# Substitutions in a minibinder against PduH

The target is the PduH protein from the Terrabacteria group.

Target sequence: MIQVFTALTGTSGELAAVTRDVLAGIEEEGVPYAVTTVAEDVPVADLARRAAMRSPLQVGVGIGAGGGVCVHHDMLEDPLPELSSADPADSAAARTLGHNAARIVVGLPLKPD

Starting binder sequence: SNAELRRRQLQKYFNVALTIIVYAMEKSKPTPEEAFEEFKRRFSKLIRNGYLITEEDIEEVVRSAIKEILSR

Co-folded model of the target and the binder:
Amino acid sequence: MIQVFTALTGTSGELAAVTRDVLAGIEEEGVPYAVTTVAEDVPVADLARRAAMRSPLQVGVGIGAGGGVCVHHDMLEDPLPELSSADPADSAAARTLGHNAARIVVGLPLKPD
Amino acid sequence: SNAELRRRQLQKYFNVALTIIVYAMEKSKPTPEEAFEEFKRRFSKLIRNGYLITEEDIEEVVRSAIKEILSR
Repeated sequence: MIQVFTALTGTSGELAAVTRDVLAGIEEEGVPYAVTTVAEDVPVADLARRAAMRSPLQVGVGIGAGGGVCVHHDMLEDPLPELSSADPADSAAARTLGHNAARIVVGLPLKPD
Repeated sequence: SNAELRRRQLQKYFNVALTIIVYAMEKSKPTPEEAFEEFKRRFSKLIRNGYLITEEDIEEVVRSAIKEILSR
């Protein structure tokens, strides 16, 4: 199960849209995921790192309060800029990162942005 | 059979690491040495946890990944 950690930010429409696009990308590859909301205000890379530590598949996704997205694998020393979005992610970037989180799990070539 | 189990785990992690490093480095067109140094840096947890067996095995696989990048 891929772990997705999202920041707690009221009823932000931007954050909800980014989250929806990330999850759509994961679902389109057919990999199971779980979503957890984190109340603590931390950088998106820290959310991704914590999610990867909790994932039995060692893949985590962080979605920050500003709408940034970061995909991390627990074997990496640090999250990669190449697996991160602008802040906020646009819809295409968010969806591609969702696809790539799942593709890391199944071992498929990753999609370019 | 602990050796066989460890070998299977190393292969699994190594394949995941290859998928990631090919993606991360394909635009930069690195030399084999540049790719190998970056792999060691980004995947230092694999080295520290004893998941990689020898530097020669890593170098051969990284070189193969570079060939794949150049063929794209």

All structures and outcomes here are computed predictions, not measurements, and real binding may differ.

## Variant 1

Problem: The starting binder is the first reference. How does changing its isoleucine 20 to leucine and asparagine 49 to lysine affect its rank?

Solution: The variant ranks far higher and becomes the reference, with both substitutions carried forward. In the binder's first helix, Ile20 rests against target His73 and Ile104. Leu20 keeps Ile104 but trades the histidine for Leu76 and Leu80, good partners for an aliphatic side chain. Binder Lys27 also gains a hydrogen bond to the backbone of target Glu82. Position 49, in the second helix, makes no lasting contact before or after, so leucine is the likelier cause, though it is not tested alone.

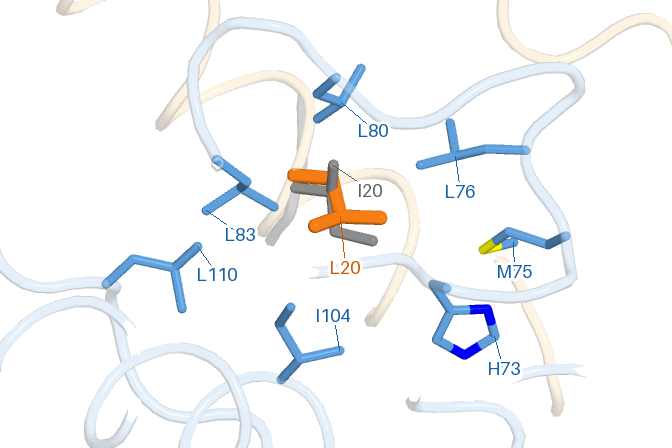
Isoleucine 20 to leucine, with the old side chain gray, the new one orange and target residues, including His73, Leu76, Leu80 and Ile104, blue. Throughout, dashed lines are the polar contacts of just the one model drawn; the text counts only contacts that most of the models share.

## Variant 2

Problem: What follows from changing tyrosine 23 to asparagine and lysine 27 to threonine in the binder's first helix?

Solution: It ranks far lower, and the reference stays. Binder Tyr23 lies against target Glu82, Leu83 and Leu110, while binder Lys27 bonds to the Glu82 backbone and forms a salt bridge with target Asp113. The variant has no reliably predicted placement. Its shorter side chains plausibly give up both hydrophobic cover and the charge pair.

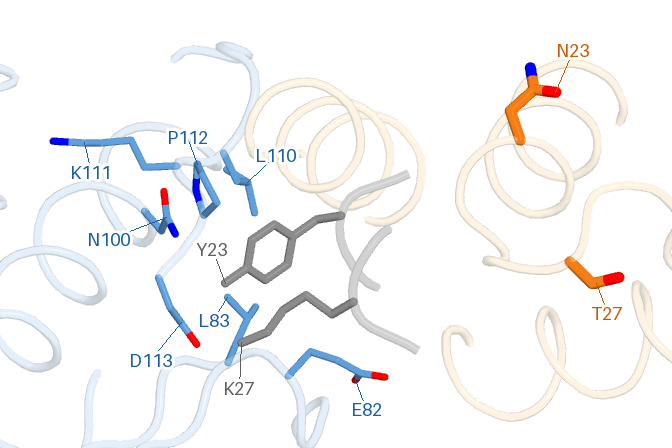
Tyrosine 23 to asparagine and lysine 27 to threonine, overlaid on the reference pose near target Glu82, Leu83, Leu110 and Asp113.

## Variant 3

Problem: How does the binder fare with tyrosine 23 to tryptophan and serine 44 to glutamine?

Solution: This pair ranks far lower than the reference. Trp23 keeps the tyrosine's partners, reaches target Lys111 and Pro112, and hydrogen-bonds to the backbone of target Glu82. However, binder Lys27 loses its bond to that backbone, and in the second helix Gln44 only grazes target Glu77, where Ser44 makes a hydrogen bond. The lost bonds may outweigh the larger ring's extra contact.

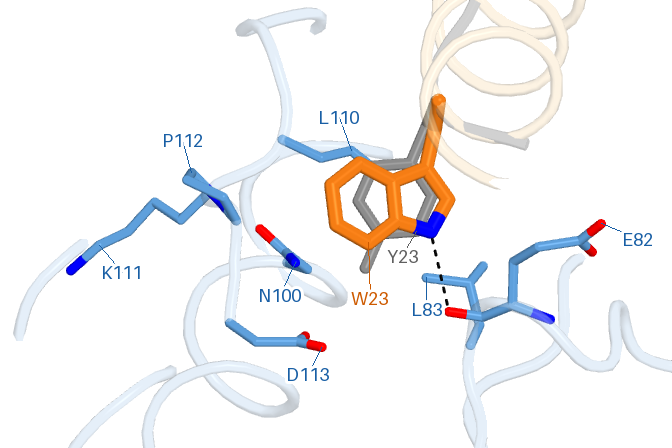
Tyrosine 23 to tryptophan among target Glu82, Leu83, Leu110, Lys111 and Pro112.

## Variant 4

Problem: The binder's second helix takes arginine 41 to glutamate and phenylalanine 43 to proline. Where does this rank?

Solution: It ranks far lower, and its position on the target is uncertain. In the reference, Phe43 sits against target Met75 and Leu76, while Arg41 just brushes target Glu77. Proline removes the ring and tends to disrupt helices, and glutamate brings negative charge toward an acidic loop. Either could be responsible.

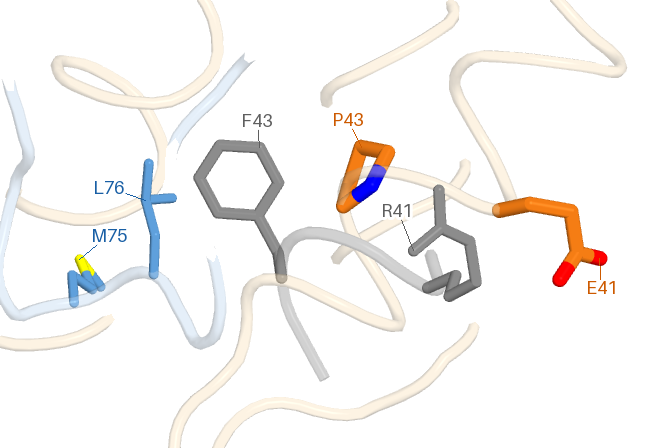
Phenylalanine 43 to proline and arginine 41 to glutamate, with target Met75 and Leu76.

## Variant 5

Problem: What if the binder combines arginine 41 to glutamate with arginine 48 to isoleucine?

Solution: The combination ranks far lower. Binder Arg48, also in the second helix, forms a salt bridge with target Glu77 that isoleucine cannot make. No dependable complex is predicted, but removing two positive charges and adding a negative one probably suits this acidic surface poorly.

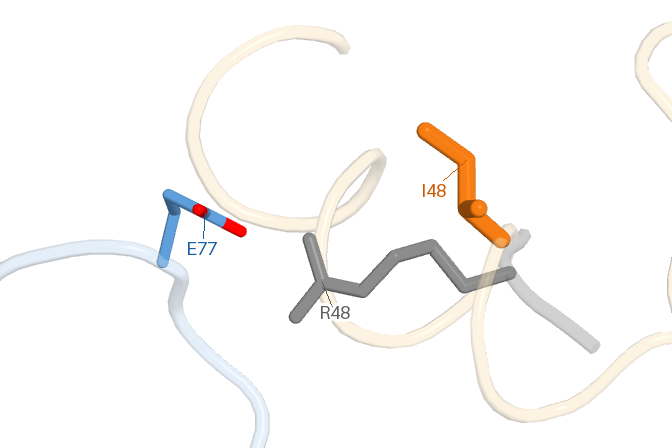
Arginine 48 to isoleucine, overlaid on the reference pose beside target Glu77.

## Variant 6

Problem: How do arginine 42 to tyrosine and lysine 45 to asparagine, both in the binder's second helix, compare with the reference?

Solution: Together they rank far lower. Arg42 makes a backbone-to-backbone hydrogen bond with target Glu77, leans on Leu80 and pairs with Glu82, whereas Tyr42 only contacts target Leu76. Lys45 engages target Asp74 through a salt bridge and a bond to its backbone; Asn45 instead bonds to the target's Met75 backbone and touches Glu77.

Other contacts shift too: binder Leu20 exchanges target Leu80 for His73, and binder Phe43 leaves target Met75. This suggests that the binder settles less favorably as a whole.

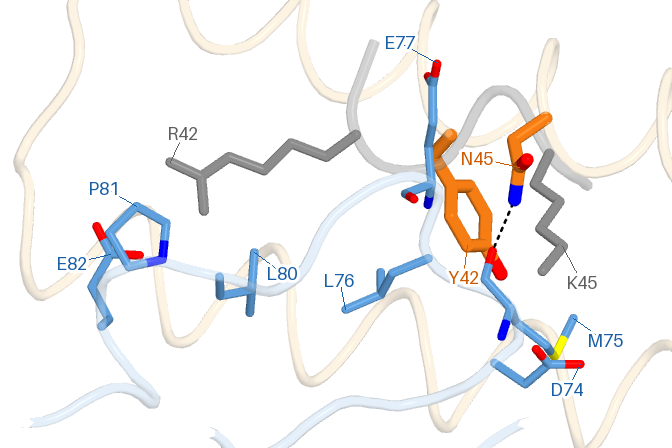
Lysine 45 to asparagine and arginine 42 to tyrosine, with target Asp74, Met75, Leu76, Glu77 and Glu82.

## Variant 7

Problem: What is the effect of phenylalanine 43 to valine and leucine 46 to alanine in the binder?

Solution: The result ranks far lower. Both original side chains extend from the second helix onto target Met75, and Phe43 also covers target Leu76. The variant cannot be placed with confidence. Its residues remain nonpolar but are probably too small, as a pair, to bury this patch.

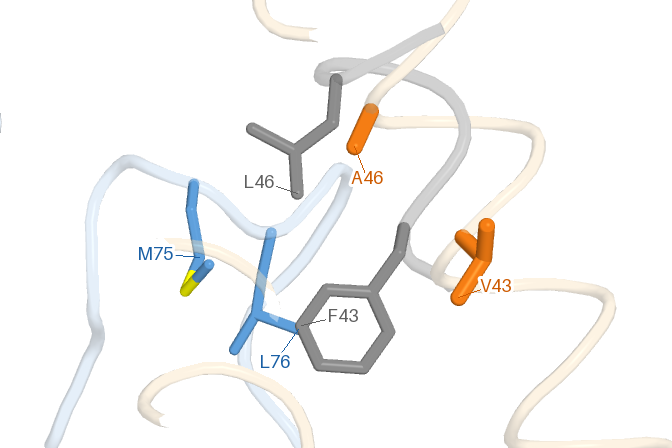
Phenylalanine 43 to valine and leucine 46 to alanine, overlaid on the reference pose at target Met75 and Leu76.

## Variant 8

Problem: The binder's first helix receives threonine 19 to isoleucine and leucine 20 to tyrosine. What happens?

Solution: The design ranks far lower, with no well-defined arrangement on the target. In the reference, Thr19 meets target Leu110, and Leu20 fits among target Leu76, Leu80 and Ile104. A bulky ring with a polar tip may fit badly there, although isoleucine at 19 could also contribute.

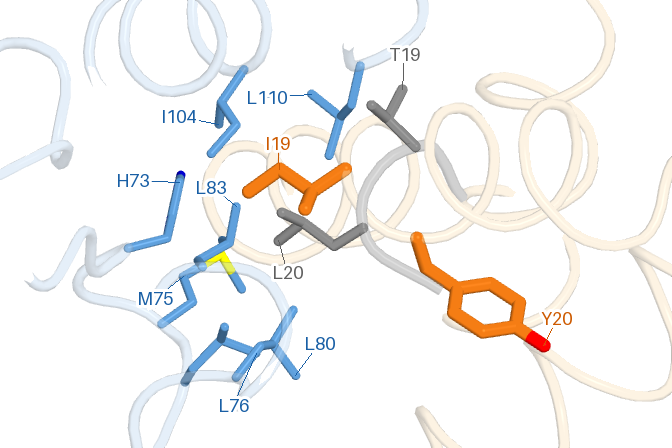
Leucine 20 to tyrosine and threonine 19 to isoleucine, with target Leu76, Leu80, Ile104 and Leu110.

## Variant 9

Problem: Where does a binder with arginine 42 to isoleucine and arginine 48 to lysine rank?

Solution: Far lower than the reference. The arginines form salt bridges with target Glu82 and Glu77, respectively, and the new contacts are too uncertain to read. Isoleucine has no polar group to offer this loop, while lysine keeps the charge with less reach. Either difference might matter.

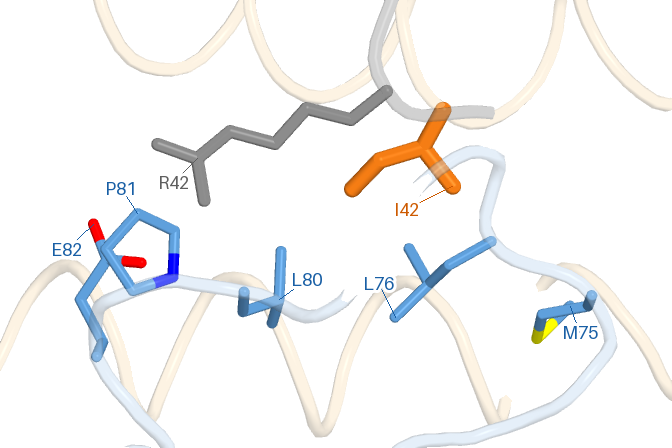
Arginine 42 to isoleucine, overlaid on the reference pose near target Leu76, Leu80 and Glu82.

## Variant 10

Problem: How does the binder respond to lysine 27 to tyrosine and lysine 45 to histidine?

Solution: It ranks far lower. In the reference, Lys27 pairs with target Asp113 and Lys45 with target Asp74. The prediction gives no trustworthy geometry for the variant, but both replacements are largely uncharged, so losing a salt bridge from each helix at once is a plausible cause.

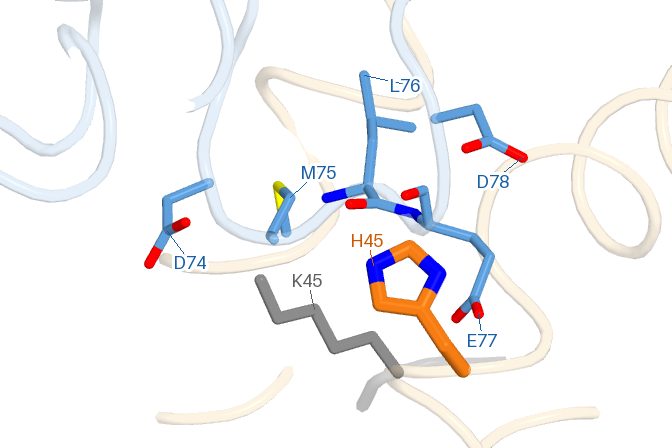
Lysine 45 to histidine, overlaid on the reference pose along target Asp74 through Asp78.

## Variant 11

Problem: What comes of alanine 24 to glycine together with arginine 41 to glutamate in the binder?

Solution: This variant ranks far lower, and its placement is unresolved. Ala24, in the first helix, touches target Glu82; glycine removes its methyl group and may loosen the helix. Glutamate at 41 has now appeared in three much lower-ranked variants, which suggests repulsion from the target's acidic loop without isolating it.

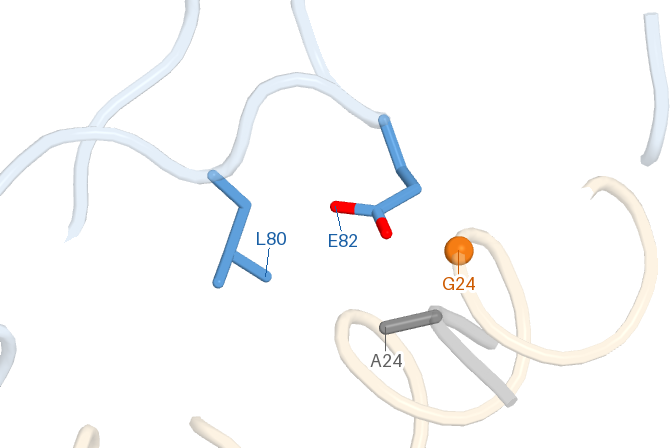
Alanine 24 to glycine, overlaid on the reference pose beside target Leu80 and Glu82.

## Variant 12

Problem: How do threonine 19 to isoleucine and tyrosine 23 to phenylalanine alter the binder's standing?

Solution: The pair ranks far lower. Both original residues contact target Leu110, and no reliable complex shows what their replacements do. Each substitution removes a hydroxyl, and isoleucine adds bulk, but the contacts do not explain so large a drop.

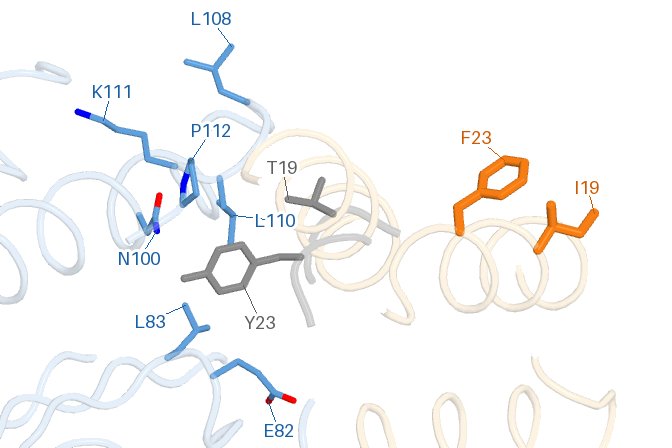
Tyrosine 23 to phenylalanine and threonine 19 to isoleucine, overlaid on the reference pose near target Glu82, Leu83 and Leu110.

## Variant 13

Problem: The binder takes alanine 24 to valine and arginine 42 to glutamine. How does it compare?

Solution: It ranks far higher, and both substitutions enter the new reference. Val24 keeps alanine's contact with target Glu82. Gln42 gives up arginine's contacts with target Glu82 and Leu80 but retains the backbone-to-backbone bond with Glu77. It adds hydrogen bonds to the backbone of target Glu77 and Asp78 and lies against Leu76 and Asp78. An amide can both donate and accept hydrogen bonds, which may suit this exposed loop backbone.

Elsewhere, binder Ser28 gains a hydrogen bond to target Glu82, and binder Lys12 meets target Met75 as binder Tyr13 withdraws from it. Binder Ser44 loses its bond to Glu77, and binder Lys45 its packing against Leu76. Neither substitution can be credited alone.

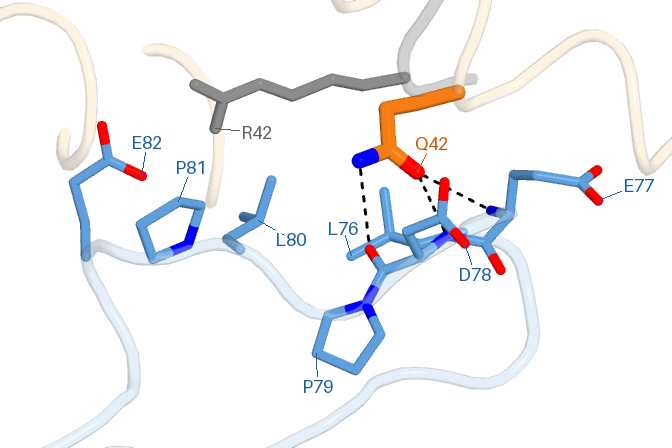
Arginine 42 to glutamine beside target Leu76, Glu77, Asp78, Leu80 and Glu82.

## Variant 14

Problem: What do tyrosine 13 to phenylalanine and leucine 20 to arginine do in the first helix of the new reference?

Solution: The variant ranks far lower and is set aside. Phe13 rests on target Met75, which Tyr13 hardly reaches. Arg20 keeps target Leu80 and gains a salt bridge with Glu82, but abandons Leu76 and Ile104. Binder Tyr23 also loses a hydrogen bond to the Glu82 backbone. The new charge pair seems a poor exchange for aliphatic packing.

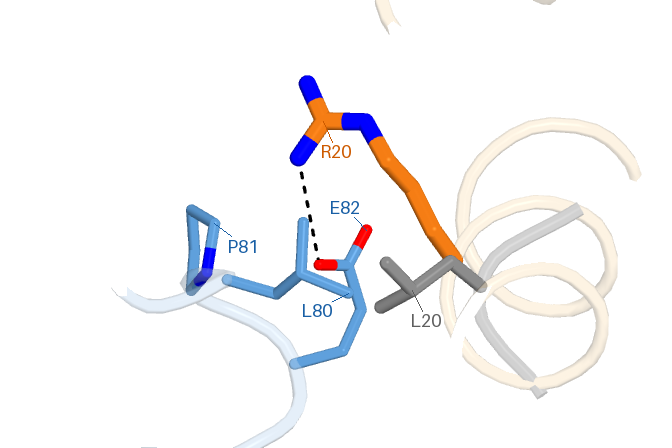
Leucine 20 to arginine, with the reference binder overlaid on the variant's pose near target Leu80, Pro81 and Glu82.

## Variant 15

Problem: How does the binder rank with tyrosine 13 to valine and proline 30 to valine?

Solution: It ranks about the same, so the reference is kept. Val13 contacts target Met75, where tyrosine makes only a glancing touch. Binder position 30 lies in a loop and has no persistent target contact with either residue. Both positions appear peripheral.

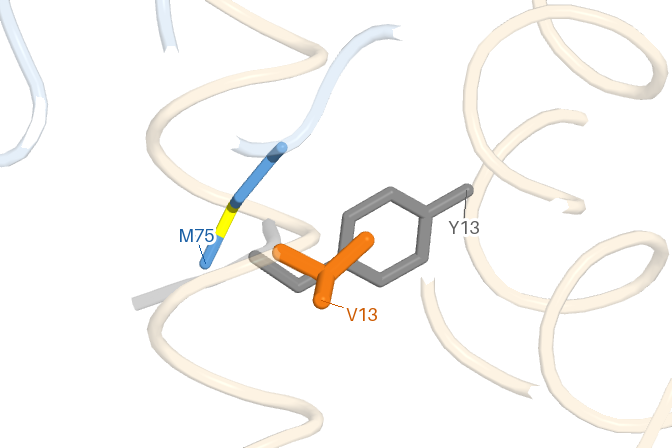
Tyrosine 13 to valine beside target Met75.

## Variant 16

Problem: What results from leucine 20 to valine and lysine 45 to valine in the binder?

Solution: The rank is essentially unchanged, and neither substitution is carried forward. Val20 keeps only target Leu80, while binder Thr19 picks up target Ile104. Val45 lies against target Leu76 and Glu77, losing lysine's salt bridge to Asp74 and its hydrogen bonds, but binder Lys49 now bonds to the Asp74 backbone. Neighbors one helical turn or less away seem to compensate for the smaller side chains.

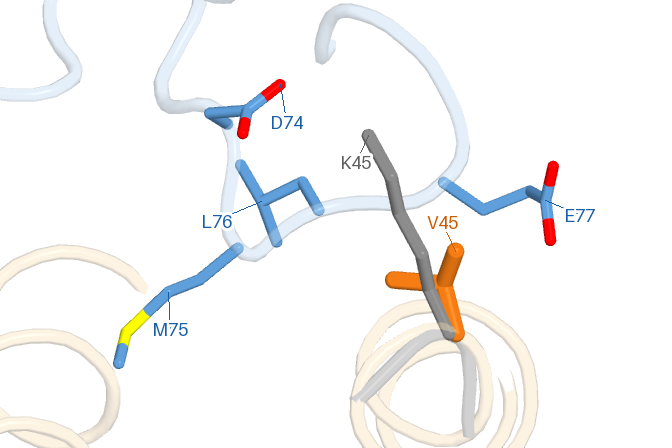
Lysine 45 to valine, with target Asp74, Met75, Leu76 and Glu77.

## The final design

Variant 13 is the best overall, ranking far higher than the start with a confidently predicted interface. It carries isoleucine 20 to leucine, alanine 24 to valine, arginine 42 to glutamine and asparagine 49 to lysine.

Final binder sequence: SNAELRRRQLQKYFNVALTLIVYVMEKSKPTPEEAFEEFKRQFSKLIRKGYLITEEDIEEVVRSAIKEILSR

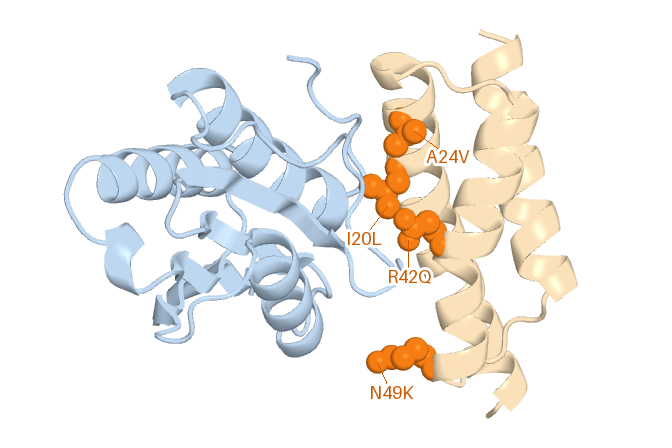
The whole final complex, with the target pale blue, the binder pale orange and side chains that differ from the start as orange spheres.

## What this target wants from a binder

The predictions favor a closely fitted hydrophobic center. Binder position 20 suits an aliphatic residue, with leucine reaching target Leu76, Leu80 and Ile104. Binder Val16, Phe43 and Leu46 cover target Met75, while binder Thr19 and Tyr23 cover target Leu110.

Around that center, they favor polar groups that meet loop backbone and acidic side chains: binder Gln42 at the backbone of target Glu77 and Asp78, and binder Tyr23, Lys27 and Ser28 at target Glu82, with binder Val24 alongside. Binder Lys27, Arg41, Lys45 and Arg48 pair with target Asp113, Asp78, Asp74 and Glu77, respectively. There is some latitude, since valines are tolerated at binder positions 20 and 45 together, and at 13 and 30 together.

Because substitutions come in pairs, individual warnings are inferences. The predictions disfavor binders with tyrosine or arginine at 20, isoleucine at 19, glutamate at 41, or tyrosine or isoleucine at 42. They also disfavor variants that replace Tyr23, Lys27 or Arg48, shrink Phe43 and Leu46, or put proline or glycine into the contacting helices.